A minibinder against a Flavobacterium response regulator: design review

The most distinctive feature of this site is an exposed phenylalanine on the target's first helix, surrounded by other greasy side chains and edged with lysines. The target is a response regulator transcription factor from Flavobacterium, a member of a family that typically switches state when an aspartate is phosphorylated. The binder is a 64-residue helical minibinder. Every structure and every effect described here was computed by a prediction model; nothing was measured, and whether any of these designs really binds is unknown.

Target sequence: MFKIALVDDHELFRKSLIFVLEQIETIEVVFDTNDGTLLLQYLQNNTVDLVLLDIQMPLMDGFTLCKKIKQLNTDIKILTVSQLTTKESIHQIFESGANGFFSKNSSTDSFKEAVLSMIEKDYYFDISLSDVVKEAMLWKATQNNDDQQINKDLLSPREKEIIFWSAKGLTCQQIADQLFISKRTVETHRKTIMDKTSCLNFIEVVVYGLKERIITLDDL
Starting binder sequence: MFRERFRERYREFRESASGRDSEEREELEWVFFLLQAGYEYAEENGGKNVEIAEELFEELDEEL

Folding the sequences together gives this model.
């Protein structure tokens, strides 16, 4: 059972999401709230695999909440749900540590796919926003103030292959099949990549891959 | 039939000149789409939980 928590200030919207999500047999909604502080308290004592989070909550900045969730446990995946579509807002989502972004302007069929993609790939980008997302990733990749050394020896060839195929949208199982290794081995490689690059999520790994020229925007 | 009532109410929502801002309207539109998706799924699975869609629709109608 994949355990989901919801954070959104609109009660009817939350109830409607729960209704849709609970029809997926592999998913259990274990908590829902309109208050980010209640979520943080729940997370301290309870296992959650994915948080669905509305960035545009009036009581708490959703970007700040993302950062706090990742401070508690970097393994918790965050899919942000928002009407915001500017490059600045997409950049803030990436800096917050969120694993994915879903636009409320997209279809509900796409929403089920987004949630399943978070389970299978650790990230999701709304296809209707692909150009905006790609520009935000490129903009982030060119903002190099750090001497985060671009060390060509940091990642193994296999790790670079994992980044390449992940950026092309393959699931962990599909990458495993492509490379003739187990799904578990792919998952281990992805964790190692994030540790080596000091990334909070695989979205930041994709940005790293752009900086390192492991991938190009055309590969996305 | 629920589907006909639902479509008629959605049409009225789309046509109304409401005092709601664009963010509120988009979120309510999402509620309509979620209820439609959930109802169709429940129907395809033997009608289990169809009454949940009906209850949520009543809550939506009251909010409108």
């Amino acid at each position: 059972m994949f355990k989901i928590a919801l954070v959104d200030d609109h009660e009817l919207f939350r109830k409607s999401l729960i209704f849709v999500l609970e029809q997926i047999e592999t998913i259990e909604v274990v908590f829902d709230t309109n208050d980010g502080t209640l979520l943080l308290q729940y997370l301290q004592n309870n296992t959650v695999d994915l948080v669905l989070l509305d960035i545009q909550m009036p009581l708490m900045d959703g970007f700040t909440l993302c950062k706090k969730i990742k401070q508690l446990n970097t393994d918790i995946k965050i899919l942000t749900v928002s009407q915001l579509t500017t490059k600045e807002s997409i950049h803030q989502i990436f800096e917050s540590g969120a694993n994915g972004f879903f636009s409320k302007n997209s279809s509900t069929d796409s929403f089920k796919e987004a949630v399943l993609s978070m389970i299978e790939k650790d990230y999701y980008f709304d296809i209707s926003l692909s150009d905006v997302v790609k520009e935000a990733m490129l903009w982030k990749a060119t903002q190099n103030n750090d001497d985060q050394q671009i060390n060509k020896d940091l990642l193994s060839p296999r790790e670079k292959e994992i980044i390449f195929w992940s950026a092309k949208g393959l699931t962990c199982q599909q990458i495993a099949d492509q490379l003739f290794i187990s799904k578990r081995t792919v998952e281990t490689h992805r964790k190692t990549i994030m540790d080596k690059t000091s990334c909070l999520n695989f979205i930041e790994v994709v940005v790293y891959g752009l900086k390192e020229r492991i991938i190009t925007l055309d590969d996305l | 039939m629920f589907r006909e009532r639902f479509r008629e109410r959605y049409r009225e929502f789309r046509e109304s000149a409401s005092g709601r801002d664009s963010e509120e309207r988009e979120e309510l539109e999402w509620v309509f789409f979620l209820l439609q998706a959930g109802y169709e799924y429940a129907e395809e699975n033997g009608g289990k939980n169809v009454e949940i869609a009906e209850e949520l629709f009543e809550e939506l109608d009251e909010e409108l």

That phenylalanine is the target's Phe13. Around it lie Leu12, Leu17, Phe19 and Val20, with Phe102, Thr108 and Phe111 on the neighboring face. Lys15 and Lys104 supply positive charge, while His10, Gln23 and Gln83 offer polar contacts. In the starting model the binder met this surface with its second and third helices. On helix 2, Trp30, Val31 and Leu34 covered Phe13, Glu27 formed a salt bridge with target Lys104, and the backbones of Gly38 and Ala42 hydrogen-bonded to target Gln23. On helix 3, Ile52, Ala53 and Leu56 lay against Phe19, Glu59 paired with Lys15, and Glu63 hydrogen-bonded to His10. This design was the first reference.

Trial 1 combined four mutations on helix 2: Glu26Gly, Glu27Lys, Leu28Val and Leu34Pro. The set was strongly disfavored by the calculation, and the reference was kept. Glu26 had touched target Gln83, Glu27 had held its salt bridge with Lys104, Leu28 had only grazed His10, and Leu34 had sat among Phe13, Ser16, Leu17, Val20 and Thr108. The model gave no dependable placement for the replacements. A likely contributor is proline, which fits poorly within a helix, but the four effects cannot be separated.

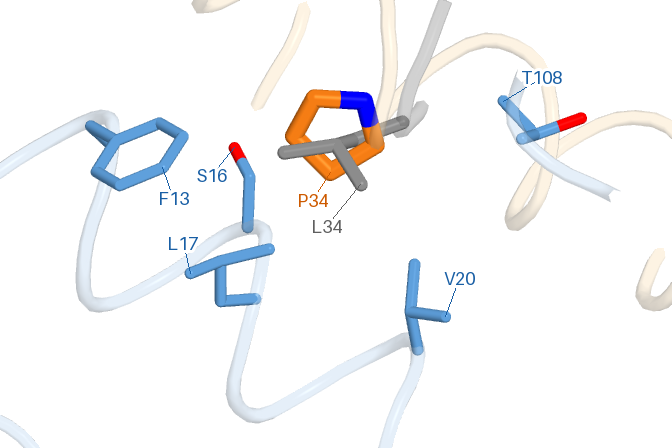
Leu34Pro in the binder, with the old side chain in gray, the new one in orange, and target residues Phe13, Ser16, Leu17, Val20 and Thr108 in blue. Here and below, any dashes link polar atoms that lie close in one sampled model; the description keeps to bonds found in a majority of the models.

Trial 2 paired Val31Ile with Ala37Met, both on helix 2. The calculation favored the pair, a clear predicted gain, and both mutations were carried into the new reference. Residue 31 touched target Leu12 and Phe13 before and after. Residue 37 changed more: alanine had only brushed Thr108, whereas methionine lay against both Val20 and Thr108. Glu59 also picked up a contact with Leu12. The added nonpolar surface probably suited this greasy patch, though the two contributions were not isolated.

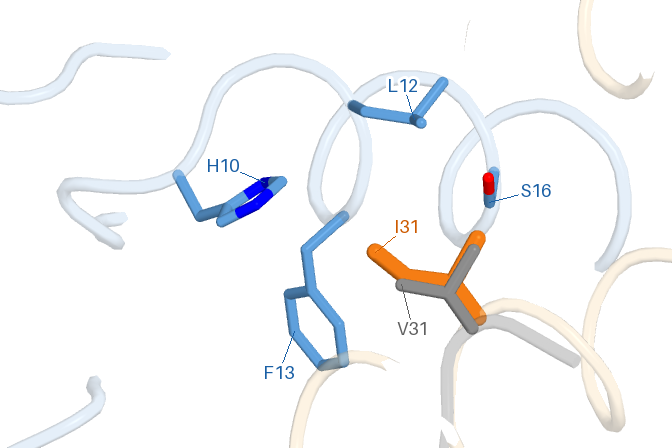
Val31Ile in the binder beside target residues His10, Leu12, Phe13 and Ser16.

Trial 3 brought together Glu23Tyr and Leu34Val on helix 2 with Ile52Val and Leu60Val on helix 3. A large predicted loss followed, and none of the four was kept. In the reference, Glu23 lightly touched target Gln56 and Gln83, Leu34 covered Phe13, Ser16, Leu17 and Val20, Ile52 met Phe19, and Leu60 met Leu12. The new complex had no reliable pose, so its contacts could not be compared. Three of the mutations shortened nonpolar side chains, which may have thinned the greasy contact, but the set does not show which one mattered.

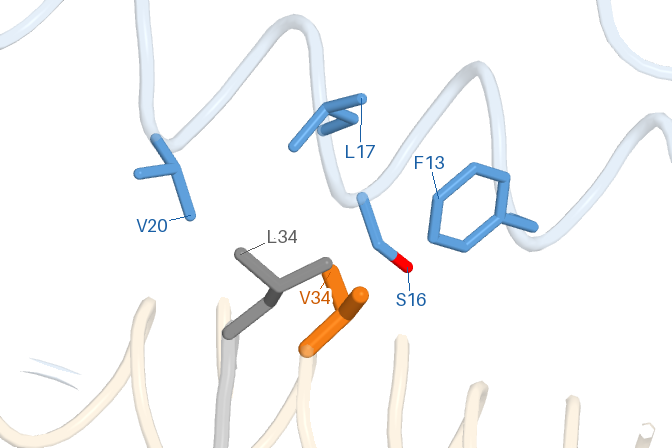
Leu34Val in the binder beside target residues Phe13, Ser16, Leu17 and Val20.

Trial 4 made one mutation near the end of helix 3, Glu63Arg. It is expected to reduce affinity, and Glu63 stayed in the reference. The glutamate had hydrogen-bonded to target His10 and rested on Leu12; arginine kept only the Leu12 contact. Losing the polar partnership with His10 is a plausible reason. The backbone hydrogen bonds from Gly38 and Ala42 to Gln23 also disappeared, a change the contacts at residue 63 do not explain.

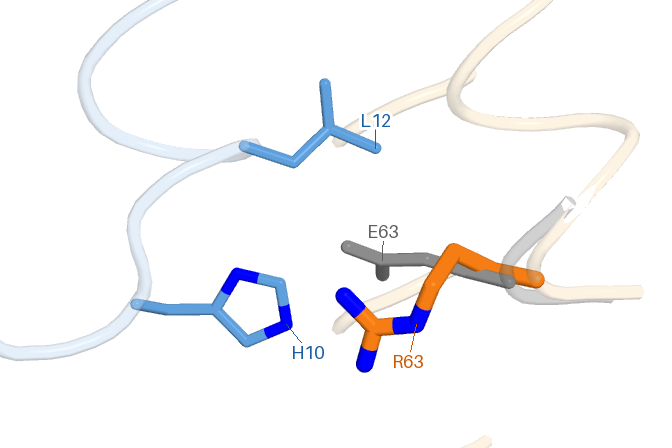
Glu63Arg in the binder beside target residues His10 and Leu12.

Trial 5 joined Gly38Phe on helix 2 to Leu56Tyr on helix 3. The pair was heavily disfavored by the calculation, leaving the reference unchanged. Gly38 had offered its backbone to target Gln23, and Leu56 had covered Lys15 and Phe19. Neither new side chain could be placed with confidence. Both are larger than what they replaced, so crowding is a reasonable suspicion, but not one that can be assigned to either position.

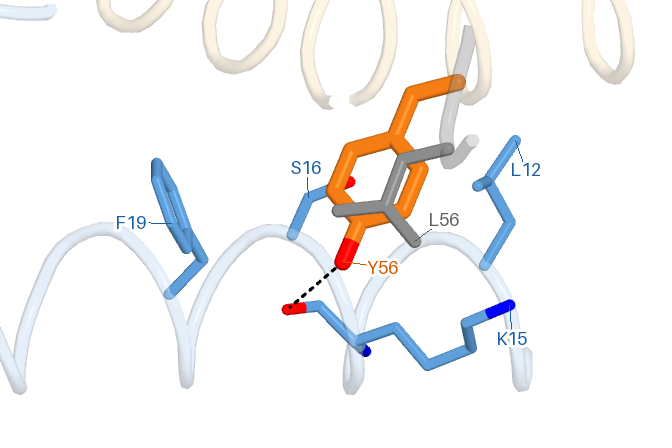
Leu56Tyr in the binder beside target residues Leu12, Lys15, Ser16 and Phe19.

Trial 6 tested Leu56Tyr again, this time with Leu60Val, also on helix 3. Once more the model computed a large loss, and the reference retained both leucines. Leu56 had lain on target Lys15 and Phe19, and Leu60 on Leu12; the altered helix had no trustworthy position. Tyrosine brings a bulkier ring and a polar hydroxyl to a place where leucine was wholly nonpolar, which may be a poor exchange. Its repeated appearance in failing pairs is suggestive, not proof.

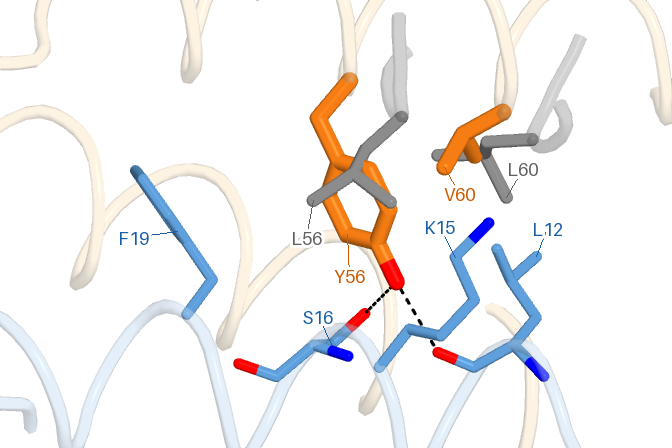
Leu56Tyr and Leu60Val in the binder beside target residues Leu12, Lys15, Ser16 and Phe19.

Trial 7 introduced Ile31Arg and Ala42Asn on helix 2. Predicted binding fell sharply, and neither mutation was adopted. Ile31 had been in contact with target Leu12 and Phe13, while the backbone of Ala42 had hydrogen-bonded to Gln23. No confident arrangement remained to show where the new side chains went. Placing a charged arginine against two greasy residues is the likelier problem, although the asparagine was never tested separately.

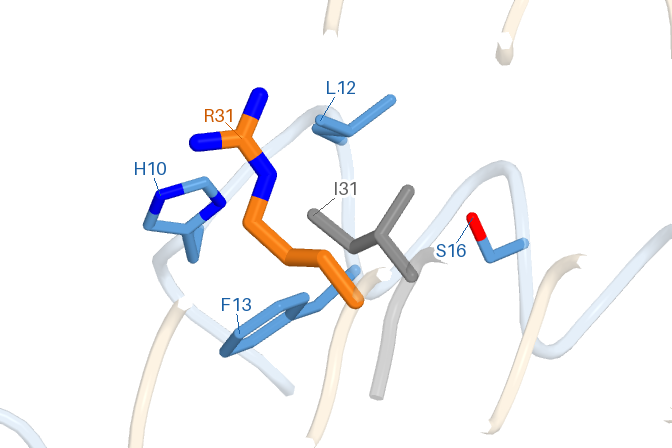
Ile31Arg in the binder beside target residues His10, Leu12, Phe13 and Ser16.

Trial 8 changed Glu27Met and Tyr41Phe on helix 2, and Ile52Ser and Leu60Val on helix 3. The combination was expected to reduce affinity greatly, so the reference stood. This time the contacts could be read. Met27 still touched target His10 and Phe13 but had no salt bridge with Lys104. Phe41 met Gln23 and Lys112 instead of Val20 and Gln23, while Ser52 and Val60 kept their contacts with Phe19 and Leu12. New hydrogen bonds from Asn45 and Asn49 to Gln23 did not offset the loss. Removing the charge opposite Lys104 may have contributed, but three other mutations came with it.

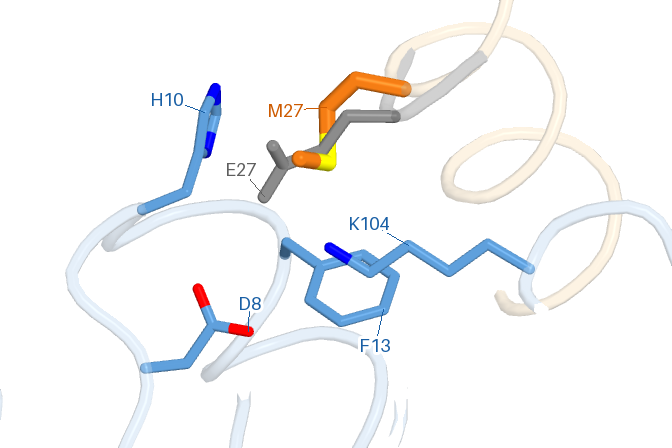
Glu27Met in the binder beside target residues Asp8, His10, Phe13 and Lys104.

Trial 9 made the single mutation Ile31Trp. The calculation saw essentially no difference, and isoleucine was retained. Tryptophan touched the same target pair, Leu12 and Phe13. Elsewhere, Phe33 gained contacts with Phe102 and Ser106, and Gln36 gained one with Thr108, while Glu27 lost His10 and its salt bridge with Lys104. Those gains and losses may have balanced. Both side chains at residue 31 are largely nonpolar, in keeping with the greasy surface they face.

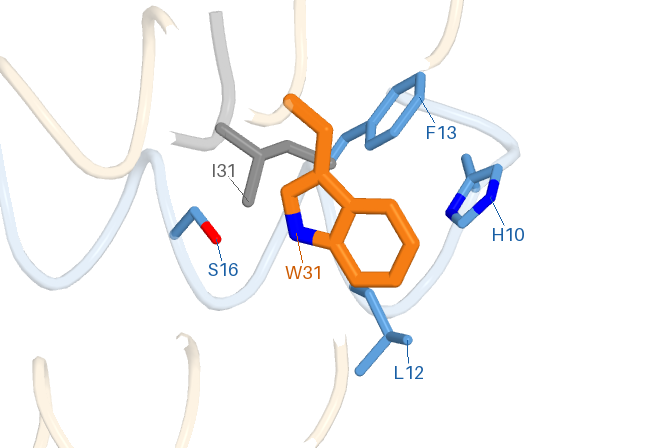
Ile31Trp in the binder beside target residues His10, Leu12, Phe13 and Ser16.

Trial 10 replaced one residue at the edge of the interface, Glu23Pro. Its predicted effect was neutral, and the glutamate remained. Glu23 had only lightly touched target Gln56 and Gln83, and proline made no steady contact at all. With so little there to begin with, little was probably lost. The Glu27 salt bridge with Lys104 was also missing from this model, without a visible penalty.

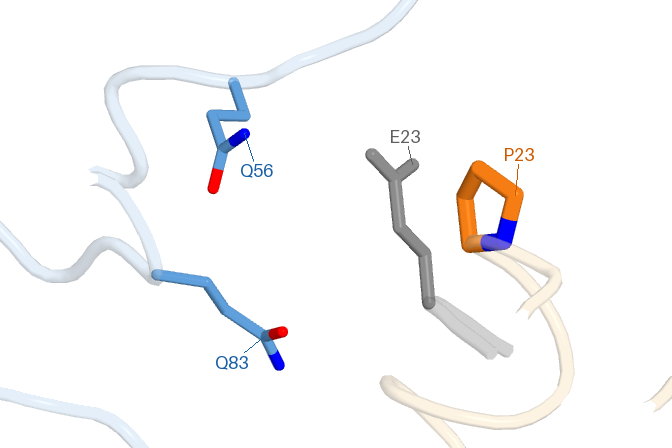
Glu23Pro in the binder beside target residues Gln56 and Gln83.

Trial 11 made the single mutation Tyr41Met on helix 2. It was favored by the calculation, a clear predicted gain, and methionine entered the reference. Tyr41 had rested on target Val20 and Gln23; Met41 kept only Gln23. The contacts therefore do not explain the improvement. Methionine's flexibility may make it easier to accommodate here, but that is only a possibility.

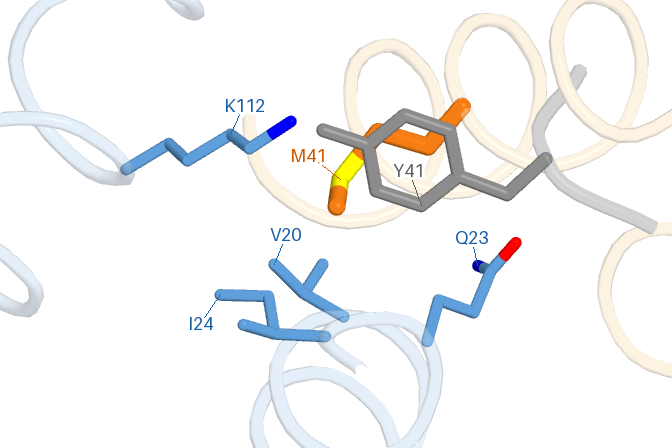
Tyr41Met in the binder beside target residues Val20, Gln23, Ile24 and Lys112.

Trial 12 tested Tyr39His, also on helix 2. Predicted affinity was practically unchanged, and the tyrosine was kept. Both side chains merely grazed target Phe19, which fits a small effect. Asn45 gained hydrogen bonds to Gln23, including one to its backbone, as the backbone bonds from Gly38 and Ala42 to that same glutamine dropped out.

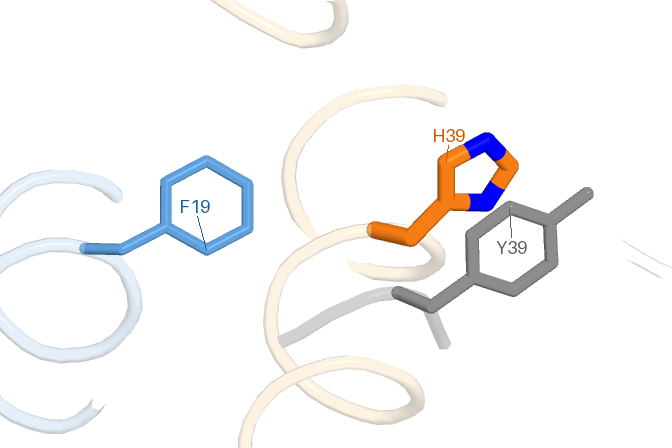
Tyr39His in the binder beside target residue Phe19.

Trial 13 combined Leu34Ala on helix 2 with Lys48Glu in the loop before helix 3. This was a predicted loss, and both original residues stayed. Leu34 had covered target Phe13, Ser16, Leu17 and Val20, but alanine reached only Ser16. Lys48 had barely met Gln23, and its replacement met nothing steadily. The lost greasy contact at residue 34 is the more likely cause, though the pair was not split.

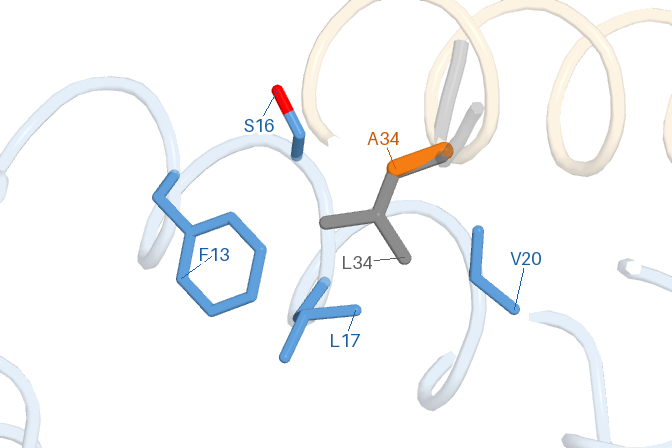
Leu34Ala in the binder beside target residues Phe13, Ser16, Leu17 and Val20.

Trial 14 paired Trp30Phe with Phe33Asn on helix 2. The model scarcely distinguished the pair from the reference, which was left as it was. Phe30 kept target Phe13, Phe102 and Lys104, gave up Val81 and gained Thr108. Asn33 still touched Thr108. Phe30 remained aromatic, which may be why the greasy contact largely survived.

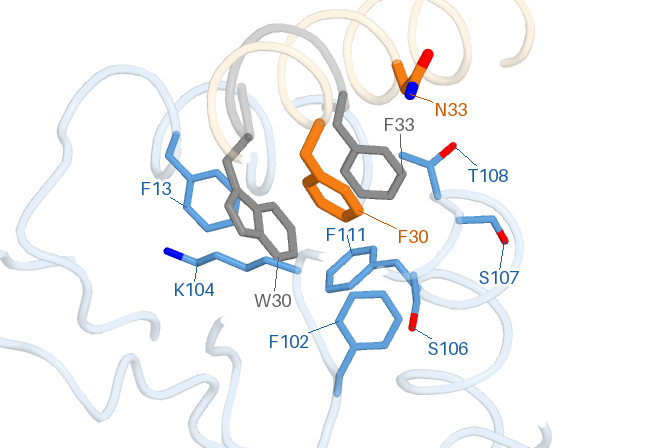
Trp30Phe and Phe33Asn in the binder beside target residues Phe13, Phe102, Lys104, Ser106, Ser107, Thr108 and Phe111.

Trial 15 used Trp30Phe and Phe33Asn again, now with Glu26Ile and Asn45Arg, all on helix 2. The four together are expected to enhance affinity, a clear predicted gain, and all were carried into the reference. Ile26 kept Glu26's contacts with target Gln83 and Lys104 and added Asn105. Arg45 rested on Gln23, where asparagine had made no steady contact. Phe30 met Phe13, Phe102, Thr108 and Phe111. Since the residue 30 and 33 pair had been neutral without them, the gain probably depended on Glu26Ile, Asn45Arg or both; extra contact is a plausible reason.

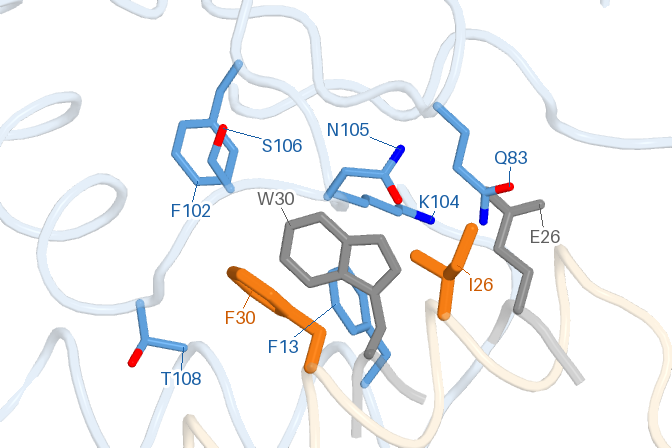
Trp30Phe and Glu26Ile in the binder beside target residues Phe13, Gln83, Phe102, Lys104, Asn105, Ser106 and Thr108.

The design from trial 15 was the overall best, with a large predicted gain over the starting binder. It carries Glu26Ile, Trp30Phe, Val31Ile, Phe33Asn, Ala37Met, Tyr41Met and Asn45Arg.

Final binder sequence: MFRERFRERYREFRESASGRDSEERIELEFIFNLLQMGYEMAEERGGKNVEIAEELFEELDEEL

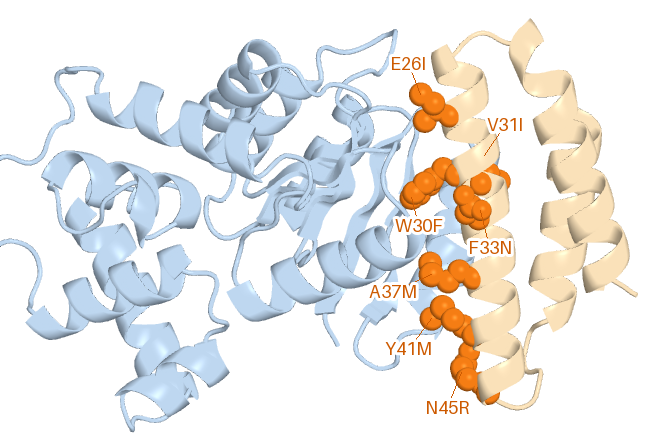
The whole final complex, with the target in pale blue, the binder in pale orange, and the side chains that differ from the start shown as orange spheres.

What this target wants, as far as the predictions go, is a nonpolar stripe along helix 2 backed by a second one on helix 3. Residue 31 should stay greasy to face Leu12 and Phe13: isoleucine and tryptophan were about equal, while arginine appeared in a failing pair. Residue 34 favors leucine, since proline, valine and alanine all came in losing sets, though never alone. Methionine is favored at residue 41 and, as part of a pair, at residue 37. Phenylalanine is acceptable at residue 30 and asparagine at residue 33.

On helix 3, the safest choices are isoleucine at residue 52 against Phe19, leucine at residue 56 against Leu12, Lys15 and Phe19, and leucine at residue 60 against Leu12. The alternatives tried there all fell in losing combinations, so the individual costs remain uncertain.

Charge belongs at the rim. Glu63 is the best supported case, because arginine alone was disfavored. Glu27 faces Lys104 and is worth keeping, although its salt bridge vanished in two neutral trials. Glu59 pairs with Lys15 and was never varied. Small residues at 38 and 42 let the backbone approach Gln23, and the larger replacements tried there came in failing pairs. Residues 23 and 39 tolerated the single mutations tested, leaving some freedom there. Isoleucine at residue 26 and arginine at residue 45 are promising together, but their separate effects remain open. Above all, the predictions favor avoiding charge against Leu12 and Phe13, and avoiding cuts to the nonpolar side chains that cover them.